The target was an acyl carrier protein from Streptomyces, a kind of small protein that carries growing acyl chains between enzymes. The site combined an acidic, partly hydrophobic helical face with neighboring loops.

Target sequence: MQDLDDFVFLVSSEIGIPVTRDNVGASFDELPRWDSMLMLALLVMLERETQRRIAVPDALESTSLLDLYELAVAP

Starting nanobody (VHH): QVQLVESGGGLVRPGGSLRLSCAASGSTSSIYSMGWYRQAPGKQRELVARIIPDDVIYYADSVKGRFTISRDNAKNAVYLQMNSLKPEDTAVYYCNARSKEDRVLHYWGQGTQVTVSS

Folding the sequences together gives this model.
Amino acid sequence: MQDLDDFVFLVSSEIGIPVTRDNVGASFDELPRWDSMLMLALLVMLERETQRRIAVPDALESTSLLDLYELAVAP
Amino acid sequence: QVQLVESGGGLVRPGGSLRLSCAASGSTSSIYSMGWYRQAPGKQRELVARIIPDDVIYYADSVKGRFTISRDNAKNAVYLQMNSLKPEDTAVYYCNARSKEDRVLHYWGQGTQVTVSS
Repeated sequence: MQDLDDFVFLVSSEIGIPVTRDNVGASFDELPRWDSMLMLALLVMLERETQRRIAVPDALESTSLLDLYELAVAP
Repeated sequence: QVQLVESGGGLVRPGGSLRLSCAASGSTSSIYSMGWYRQAPGKQRELVARIIPDDVIYYADSVKGRFTISRDNAKNAVYLQMNSLKPEDTAVYYCNARSKEDRVLHYWGQGTQVTVSS
């Protein structure tokens, strides 16, 4: 996973959420087909793609997919 | 610890412009993204614009083409140029920064009021 475009592609293809660069920052409350149960699958995908572990408390404070992307690419 | 101070809010007519500024002070070396949120009365706080690592920029759909976010890394500052303002842009605007230490931390400014009204 090299950039935001890769992220939105992976989320759309593996998690099944119709996300684009235009709506990746939308609140989960406004994101079509989002289900909080998808969080675990998303974190597994991100760990695989970045070789980084994301702390679950940090992920649970996220309000959008963009927040999760920012956790995955944090220095 | 990081402190964020917003400025530049005010009253403006529809179609007008404002420039918001946010200065970060304190332990700023761990800040890796900054952005702007807004909250209108009775509504949830919403993301307006954000700069994330590698200078990737996100804008909410409602502000695209009208608002421009920029960052001055030397000053640890972020700016929001707001053009073609509409009454629905009326809100308190908050600066936000994320830092990475042991965990990711969020820092919030106190907010600056923007009012777009005849």

Both chains are numbered sequentially, without an antibody numbering scheme. All structures were computer models, and every outcome was predicted from them rather than measured.

At the start, binder S33, R50 and R98 converged on target E70, while binder Y58 lay against target V24, G25 and L66. This design was the first reference, the best so far, on which mutations were made and against which they were judged.

Round 1 introduced I52V/R98T, and the binder was predicted to hold the target more loosely. In CDR2, V52 kept the contacts with target Y69 and E70 and added L66. In CDR3, R98 had formed salt bridges with target D67 and E70 and a hydrogen bond to the D67 backbone, whereas the short, neutral threonine only grazed E70. Losing that charge pairing was the likelier cause.

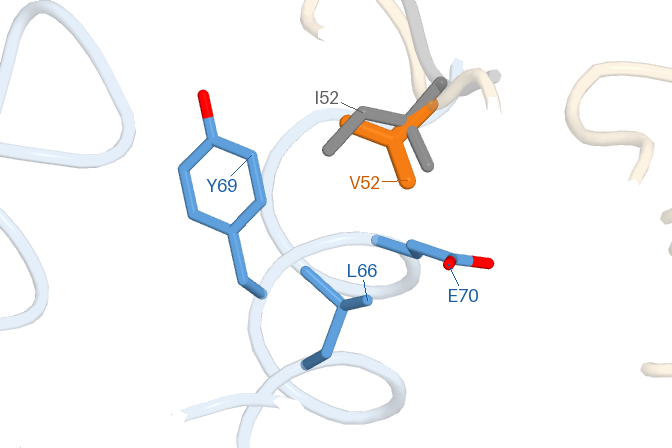
I52V beside target L66, Y69 and E70, with the old side chain gray, the new one orange and target residues blue. The close-ups each come from a single predicted structure, whose polar contacts are dashed; some don't hold up in repeat predictions, and the text doesn't count them.

Round 2 tried I52L alone: a better binder, by prediction. Leucine rested against target Y69 and E70 just as isoleucine had, and binder R103 gained contact with target R52. These contacts did not clearly explain the gain, though leucine's different branching may have fitted better. I52L entered the reference.

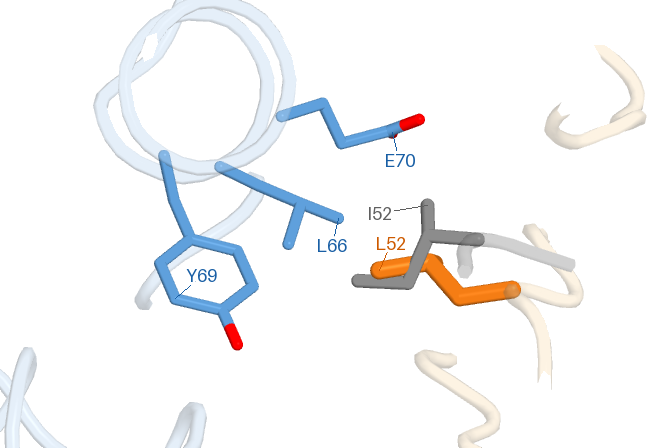
I52L beside target L66, Y69 and E70.

Computationally, the round 3 binder, carrying S33K/R103Y, compared very unfavorably with the reference. No reliable pose emerged. S33 in CDR1 had hydrogen-bonded to target E70, where lysine may have been too long. R103 in CDR3 had hydrogen-bonded to the backbone of target R53 and L71, despite lying near the positive R52. Either mutation could have been responsible.

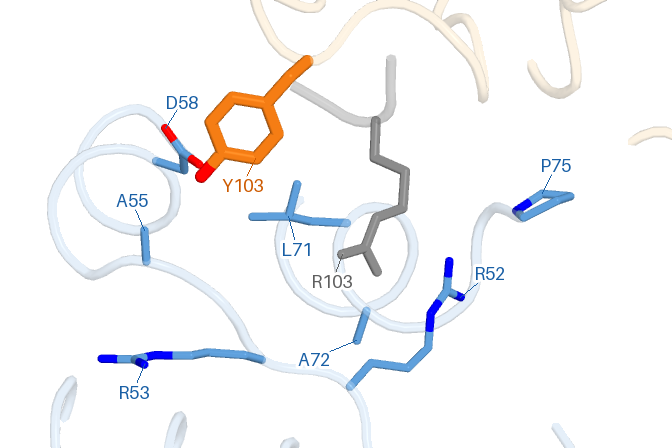
R103Y laid onto the earlier pose, near target R52, R53, L71 and P75.

In round 4, E101L was predicted to leave binding essentially unchanged. Neither glutamate nor leucine at this CDR3 position touched the target consistently, which probably explained the indifference. The reference kept E101.

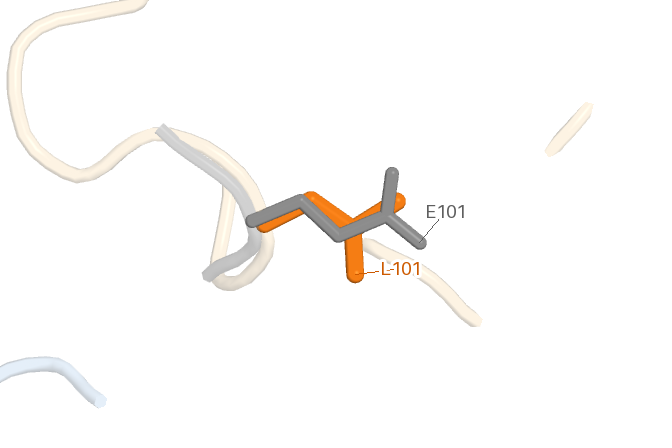
E101L, with no target residue close enough to draw.

Round 5 tested R50E, and predicted binding fell sharply, with no dependable pose. R50 in CDR2 had lain against target L66 and formed a salt bridge with E70. Reversing its charge presumably turned attraction into repulsion.

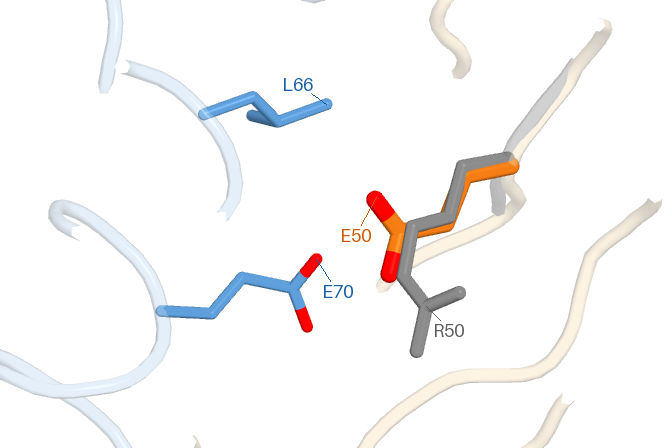
R50E laid onto the earlier pose, near target L66 and E70.

Round 6 changed the binder by S33T/R50A, and a severe impairment of binding was predicted. The model found no convincing arrangement. Threonine retained a hydroxyl that might have served target E70 as serine had, but alanine could not replace the salt bridge, making R50A the stronger suspect.

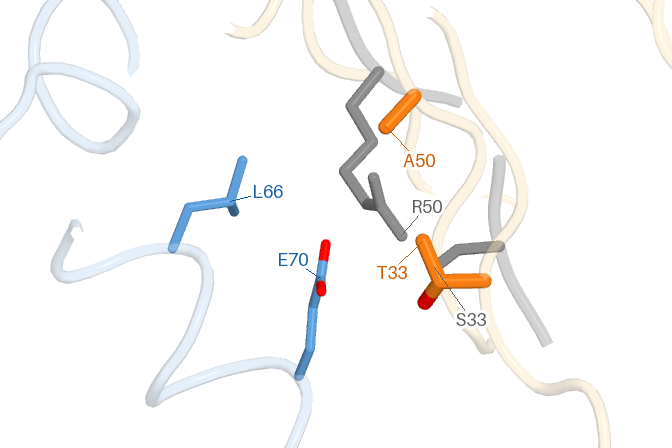
R50A and S33T near target L66 and E70.

With R50Y/R103L in round 7, the binder was expected to bind far more loosely. Its placement was again uncertain. The mutations removed the charge paired with target E70 and the side chain that had donated hydrogen bonds to the backbone of target R53 and L71, and their effects could not be separated.

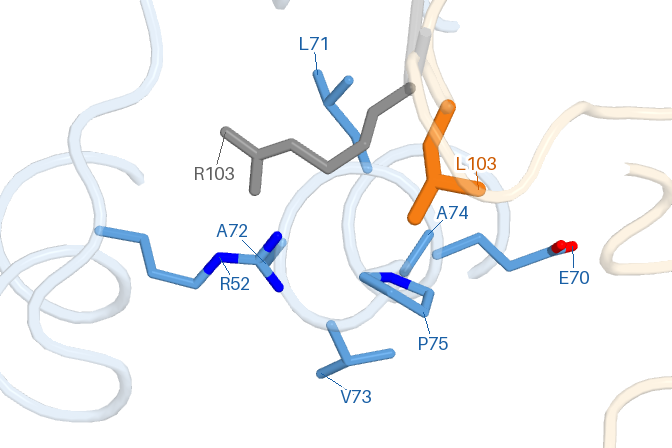
R103L laid onto the earlier pose, near target R52, L71, A74 and P75.

Round 8 brought L52K/R98Y: a much worse binder in the prediction, without a trustworthy pose. Lysine put a charge where leucine had packed on target Y69 and E70, while tyrosine gave up the salt bridges to D67 and E70. Moving a positive charge elsewhere on this acidic face apparently did not compensate.

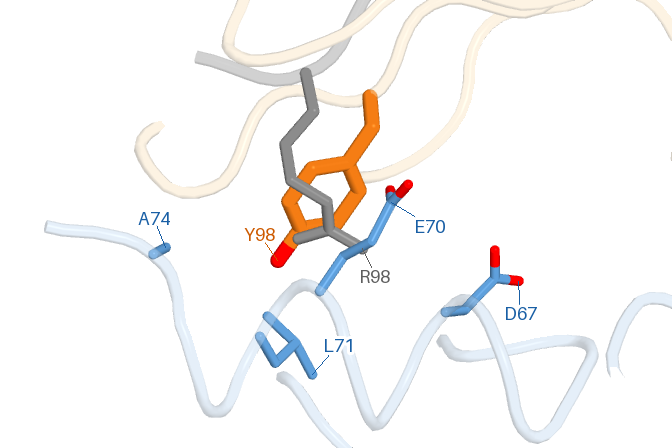
R98Y near target D67, E70, L71 and A74.

In the round 9 model, L52Y/Y58L fared far worse than the reference and yielded no settled complex. Y58 in CDR2 had covered target N23, V24, G25 and L66 and hydrogen-bonded to the A26 backbone. Leucine lacked both its ring and its hydroxyl, while tyrosine at binder position 52 may have crowded target Y69.

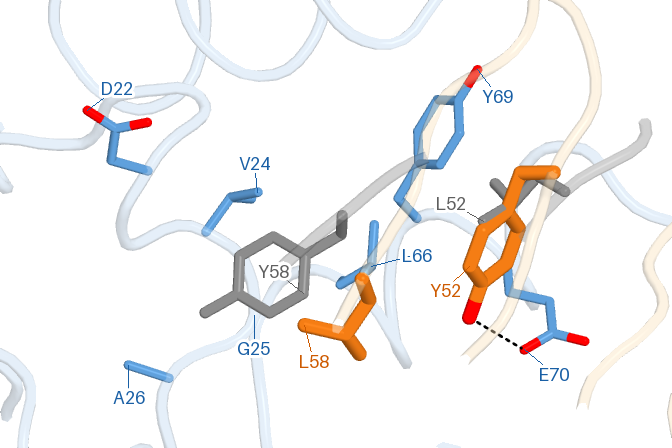
Y58L and L52Y near target V24, G25, L66, Y69 and E70.

In round 10, V56D/H106W was predicted to strengthen binding. V56 in CDR2 had touched target L4, whereas aspartate formed a salt bridge with target R21. In CDR3, tryptophan packed against target D67, which histidine had hardly reached. Binder L52 also gained target L66, and binder P53 gained E70 and V73. Binder Y32 lost E70 and R50 lost L66, while R103 no longer sat near the like charge of target R52. Both mutations joined the reference, with the credit undivided.

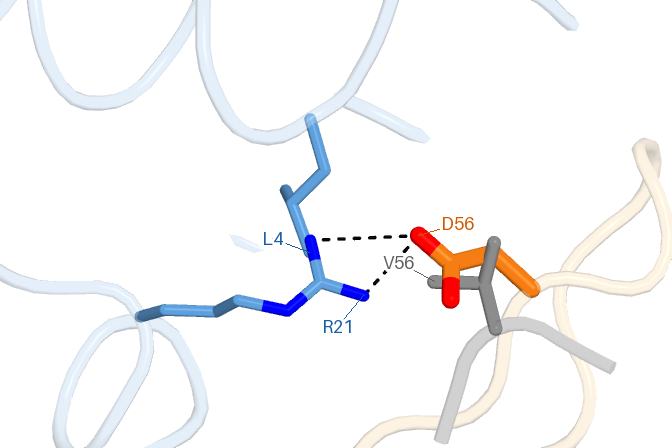
V56D near target L4 and R21.

Round 11 tested V104P/W106H, and predicted binding was roughly preserved. Proline in CDR3 touched target D58 and L71 as valine had, while the restored histidine only brushed D67. Binder R103 gained a salt bridge to target D58, and R98 lost its bridge to E70. Tryptophan thus seemed dispensable in this combination, but the reference stayed as it was.

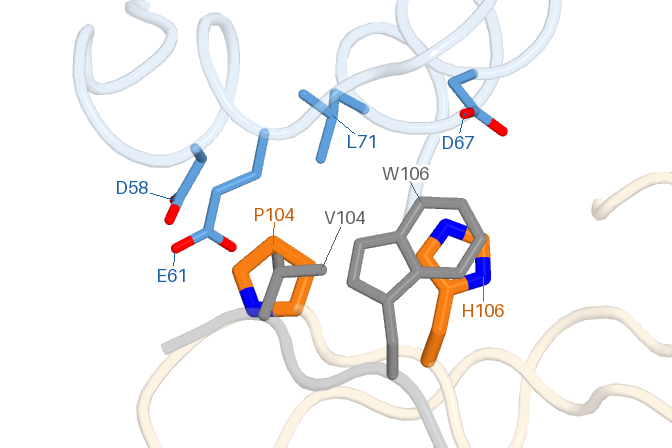
V104P and W106H near target D58, E61, D67 and L71.

Round 12 changed the binder by Y32F/Y58G, and the computed result was weaker binding. F32 in CDR1 kept target A74 and P75 and added E70. Glycine, however, gave up the tyrosine's packing on target V24 and G25 and its hydrogen bonds to the D22 and G25 backbone, scarcely reaching even L66. Binder R98 also lost packing on E70. The uncovered loop was the most plausible cause.

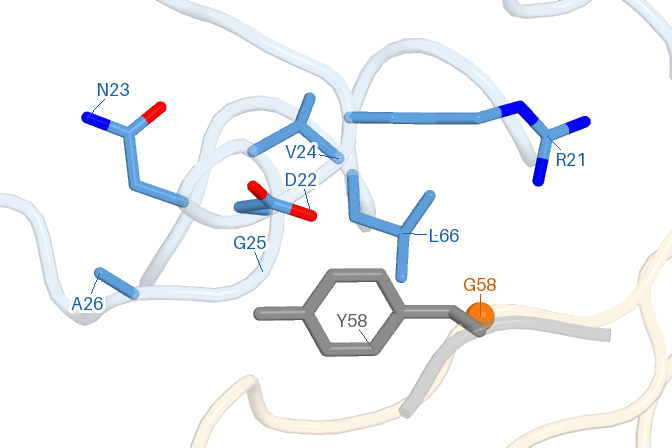
Y58G near target D22, V24, G25 and L66.

With R50Y alone in round 13, the binder was predicted to bind much more loosely. Tyrosine still lay against target E70 but could form no salt bridge, and binder R98 lost its hydrogen bond to the D67 backbone and its contact with L71. Like the earlier substitutions here, this suggested that bulk could not stand in for arginine's charge.

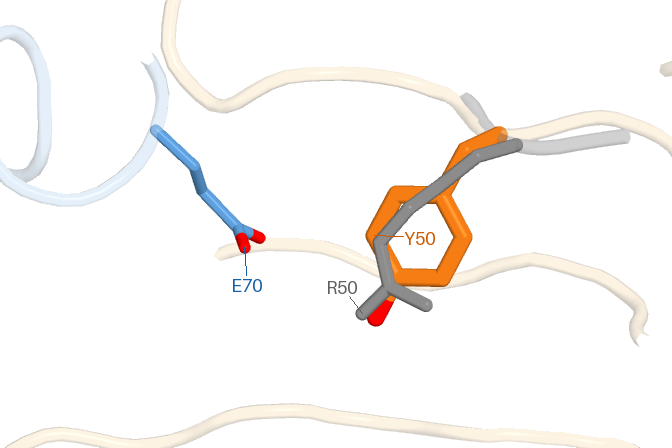
R50Y beside target E70.

Round 14 tried Y32R/Y58N: a far poorer binder by computation, with no credible pose. Both aromatic rings were gone, one from target A74 and P75 and the other from V24, G25 and L66. Charged or small polar side chains probably suited these largely nonpolar patches badly.

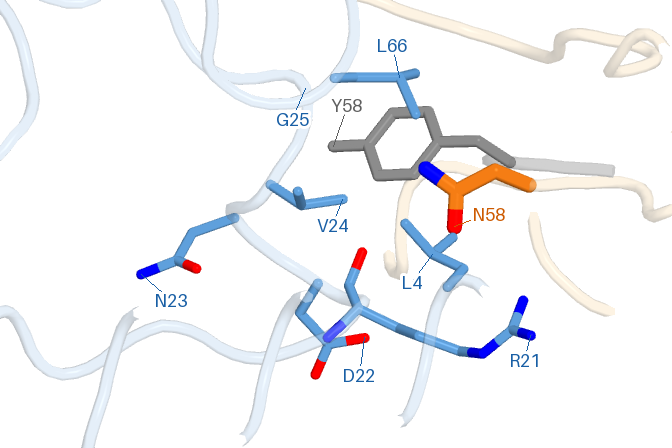
Y58N near target D22, V24, G25 and L66.

Computationally, Y32V/L52F in round 15 bound far less favorably than the reference, and its position was unresolved. Valine may have been too short to reach target A74 and P75, or phenylalanine too bulky for leucine's place among L66, Y69 and E70.

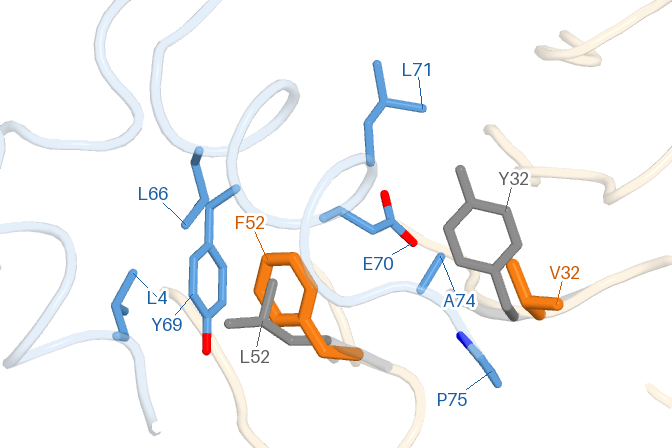
L52F and Y32V near target L66, Y69, E70, A74 and P75.

In round 16, L52V/Y58N was predicted to weaken binding greatly, and no firm pose was found. Valine had reached target L66, Y69 and E70 in round 1, so suspicion fell more on asparagine, which could not cover V24, G25 and L66 as a ring had.

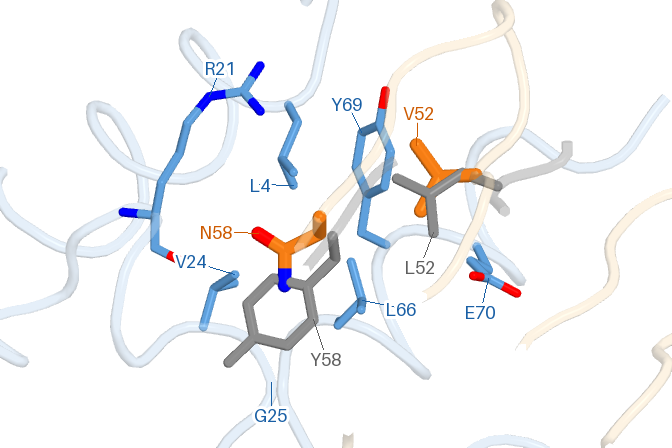
Y58N and L52V near target V24, G25, L66, Y69 and E70.

Round 17 tested Y32F/D56T, and modeled binding was greatly diminished. F32 added target E70 and V73 to its contacts, but T56 exchanged the R21 salt bridge for contact with target L4. Binder L52 lost L66 and P53 lost E70 and V73, while R50 regained L66. Much of the CDR2 arrangement from round 10 had come undone, which may have contributed.

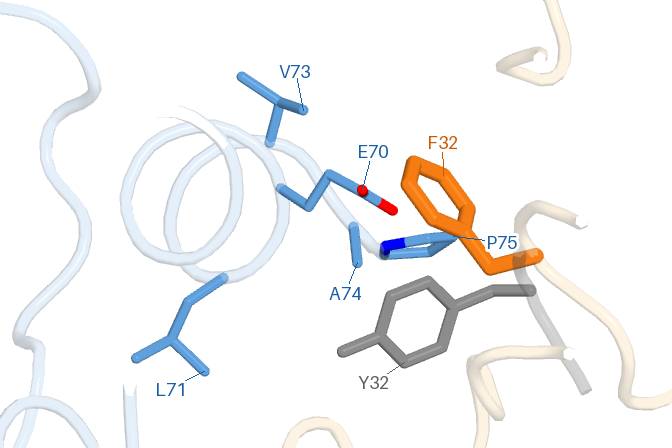
Y32F near target E70, V73, A74 and P75.

Round 18 changed the binder by Y32F/Y58W, and enhanced binding was predicted. F32 touched target E70 and A74 but left P75. W58 kept the packing on target V24, G25 and L66 and hydrogen-bonded to the R21 backbone instead of D22 and G25. Binder framework residue D61 gained contact with target D22. Since Y32F had also appeared in two weaker variants, the larger ring was the likelier contributor, though it was never tested alone. Both mutations were carried forward.

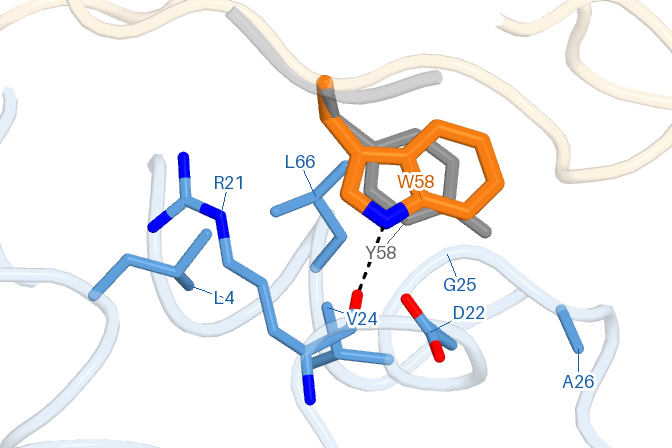
Y58W near target R21, V24, G25 and L66.

With D56T/V104L in round 19, the binder was expected to bind about as before. T56 again traded target R21 for L4, with the same CDR2 shifts as in round 17. L104 left target D58, kept L71 and added E70 and A74, while F32 gained V73 and P75. This packing may have offset the losses, so the R21 salt bridge did not appear essential in every setting. The reference was retained.

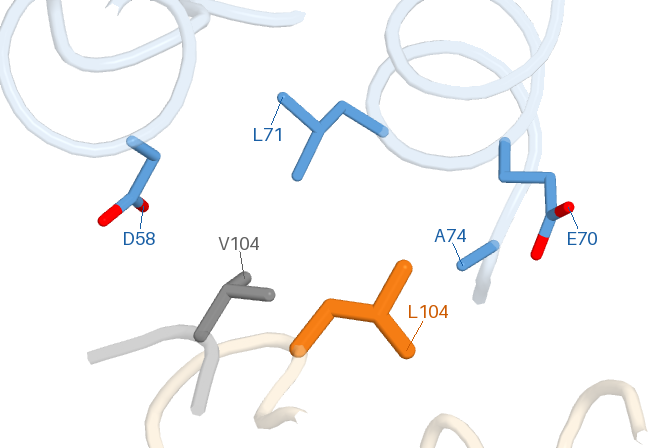
V104L near target D58, E70, L71 and A74.

The best design was therefore the round 18 reference, carrying Y32F/I52L/V56D/Y58W/H106W. It had a confidently modeled interface and was predicted to bind far better than the starting nanobody.

Final sequence: QVQLVESGGGLVRPGGSLRLSCAASGSTSSIFSMGWYRQAPGKQRELVARILPDDDIWYADSVKGRFTISRDNAKNAVYLQMNSLKPEDTAVYYCNARSKEDRVLWYWGQGTQVTVSS

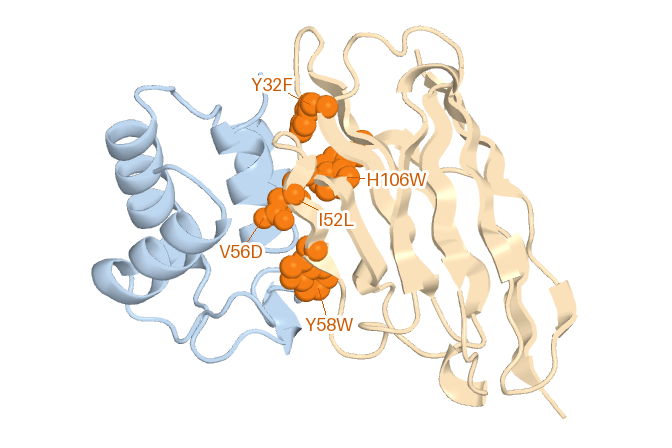
The final complex, with the target pale blue, the binder pale orange and side chains that differ from the start as orange spheres.

For this target, the predictions favored arginines at binder positions 50 and 98 against the acidic face around target D67 and E70, with the evidence clearest for R50. They favored leucine at binder position 52 against target L66, Y69 and E70, and a large aromatic ring at 58 over target V24, G25 and L66. An aromatic residue at binder position 32 suited target A74, and aspartate at 56 paired with target R21, although its value depended on context. Binder S33 and R103 seemed safest kept, though neither was mutated alone, while positions 101, 104 and 106 tolerated the changes tried. The predictions argued against replacing either central arginine, removing the rings at 32 or 58, and putting an aromatic or charged side chain at 52.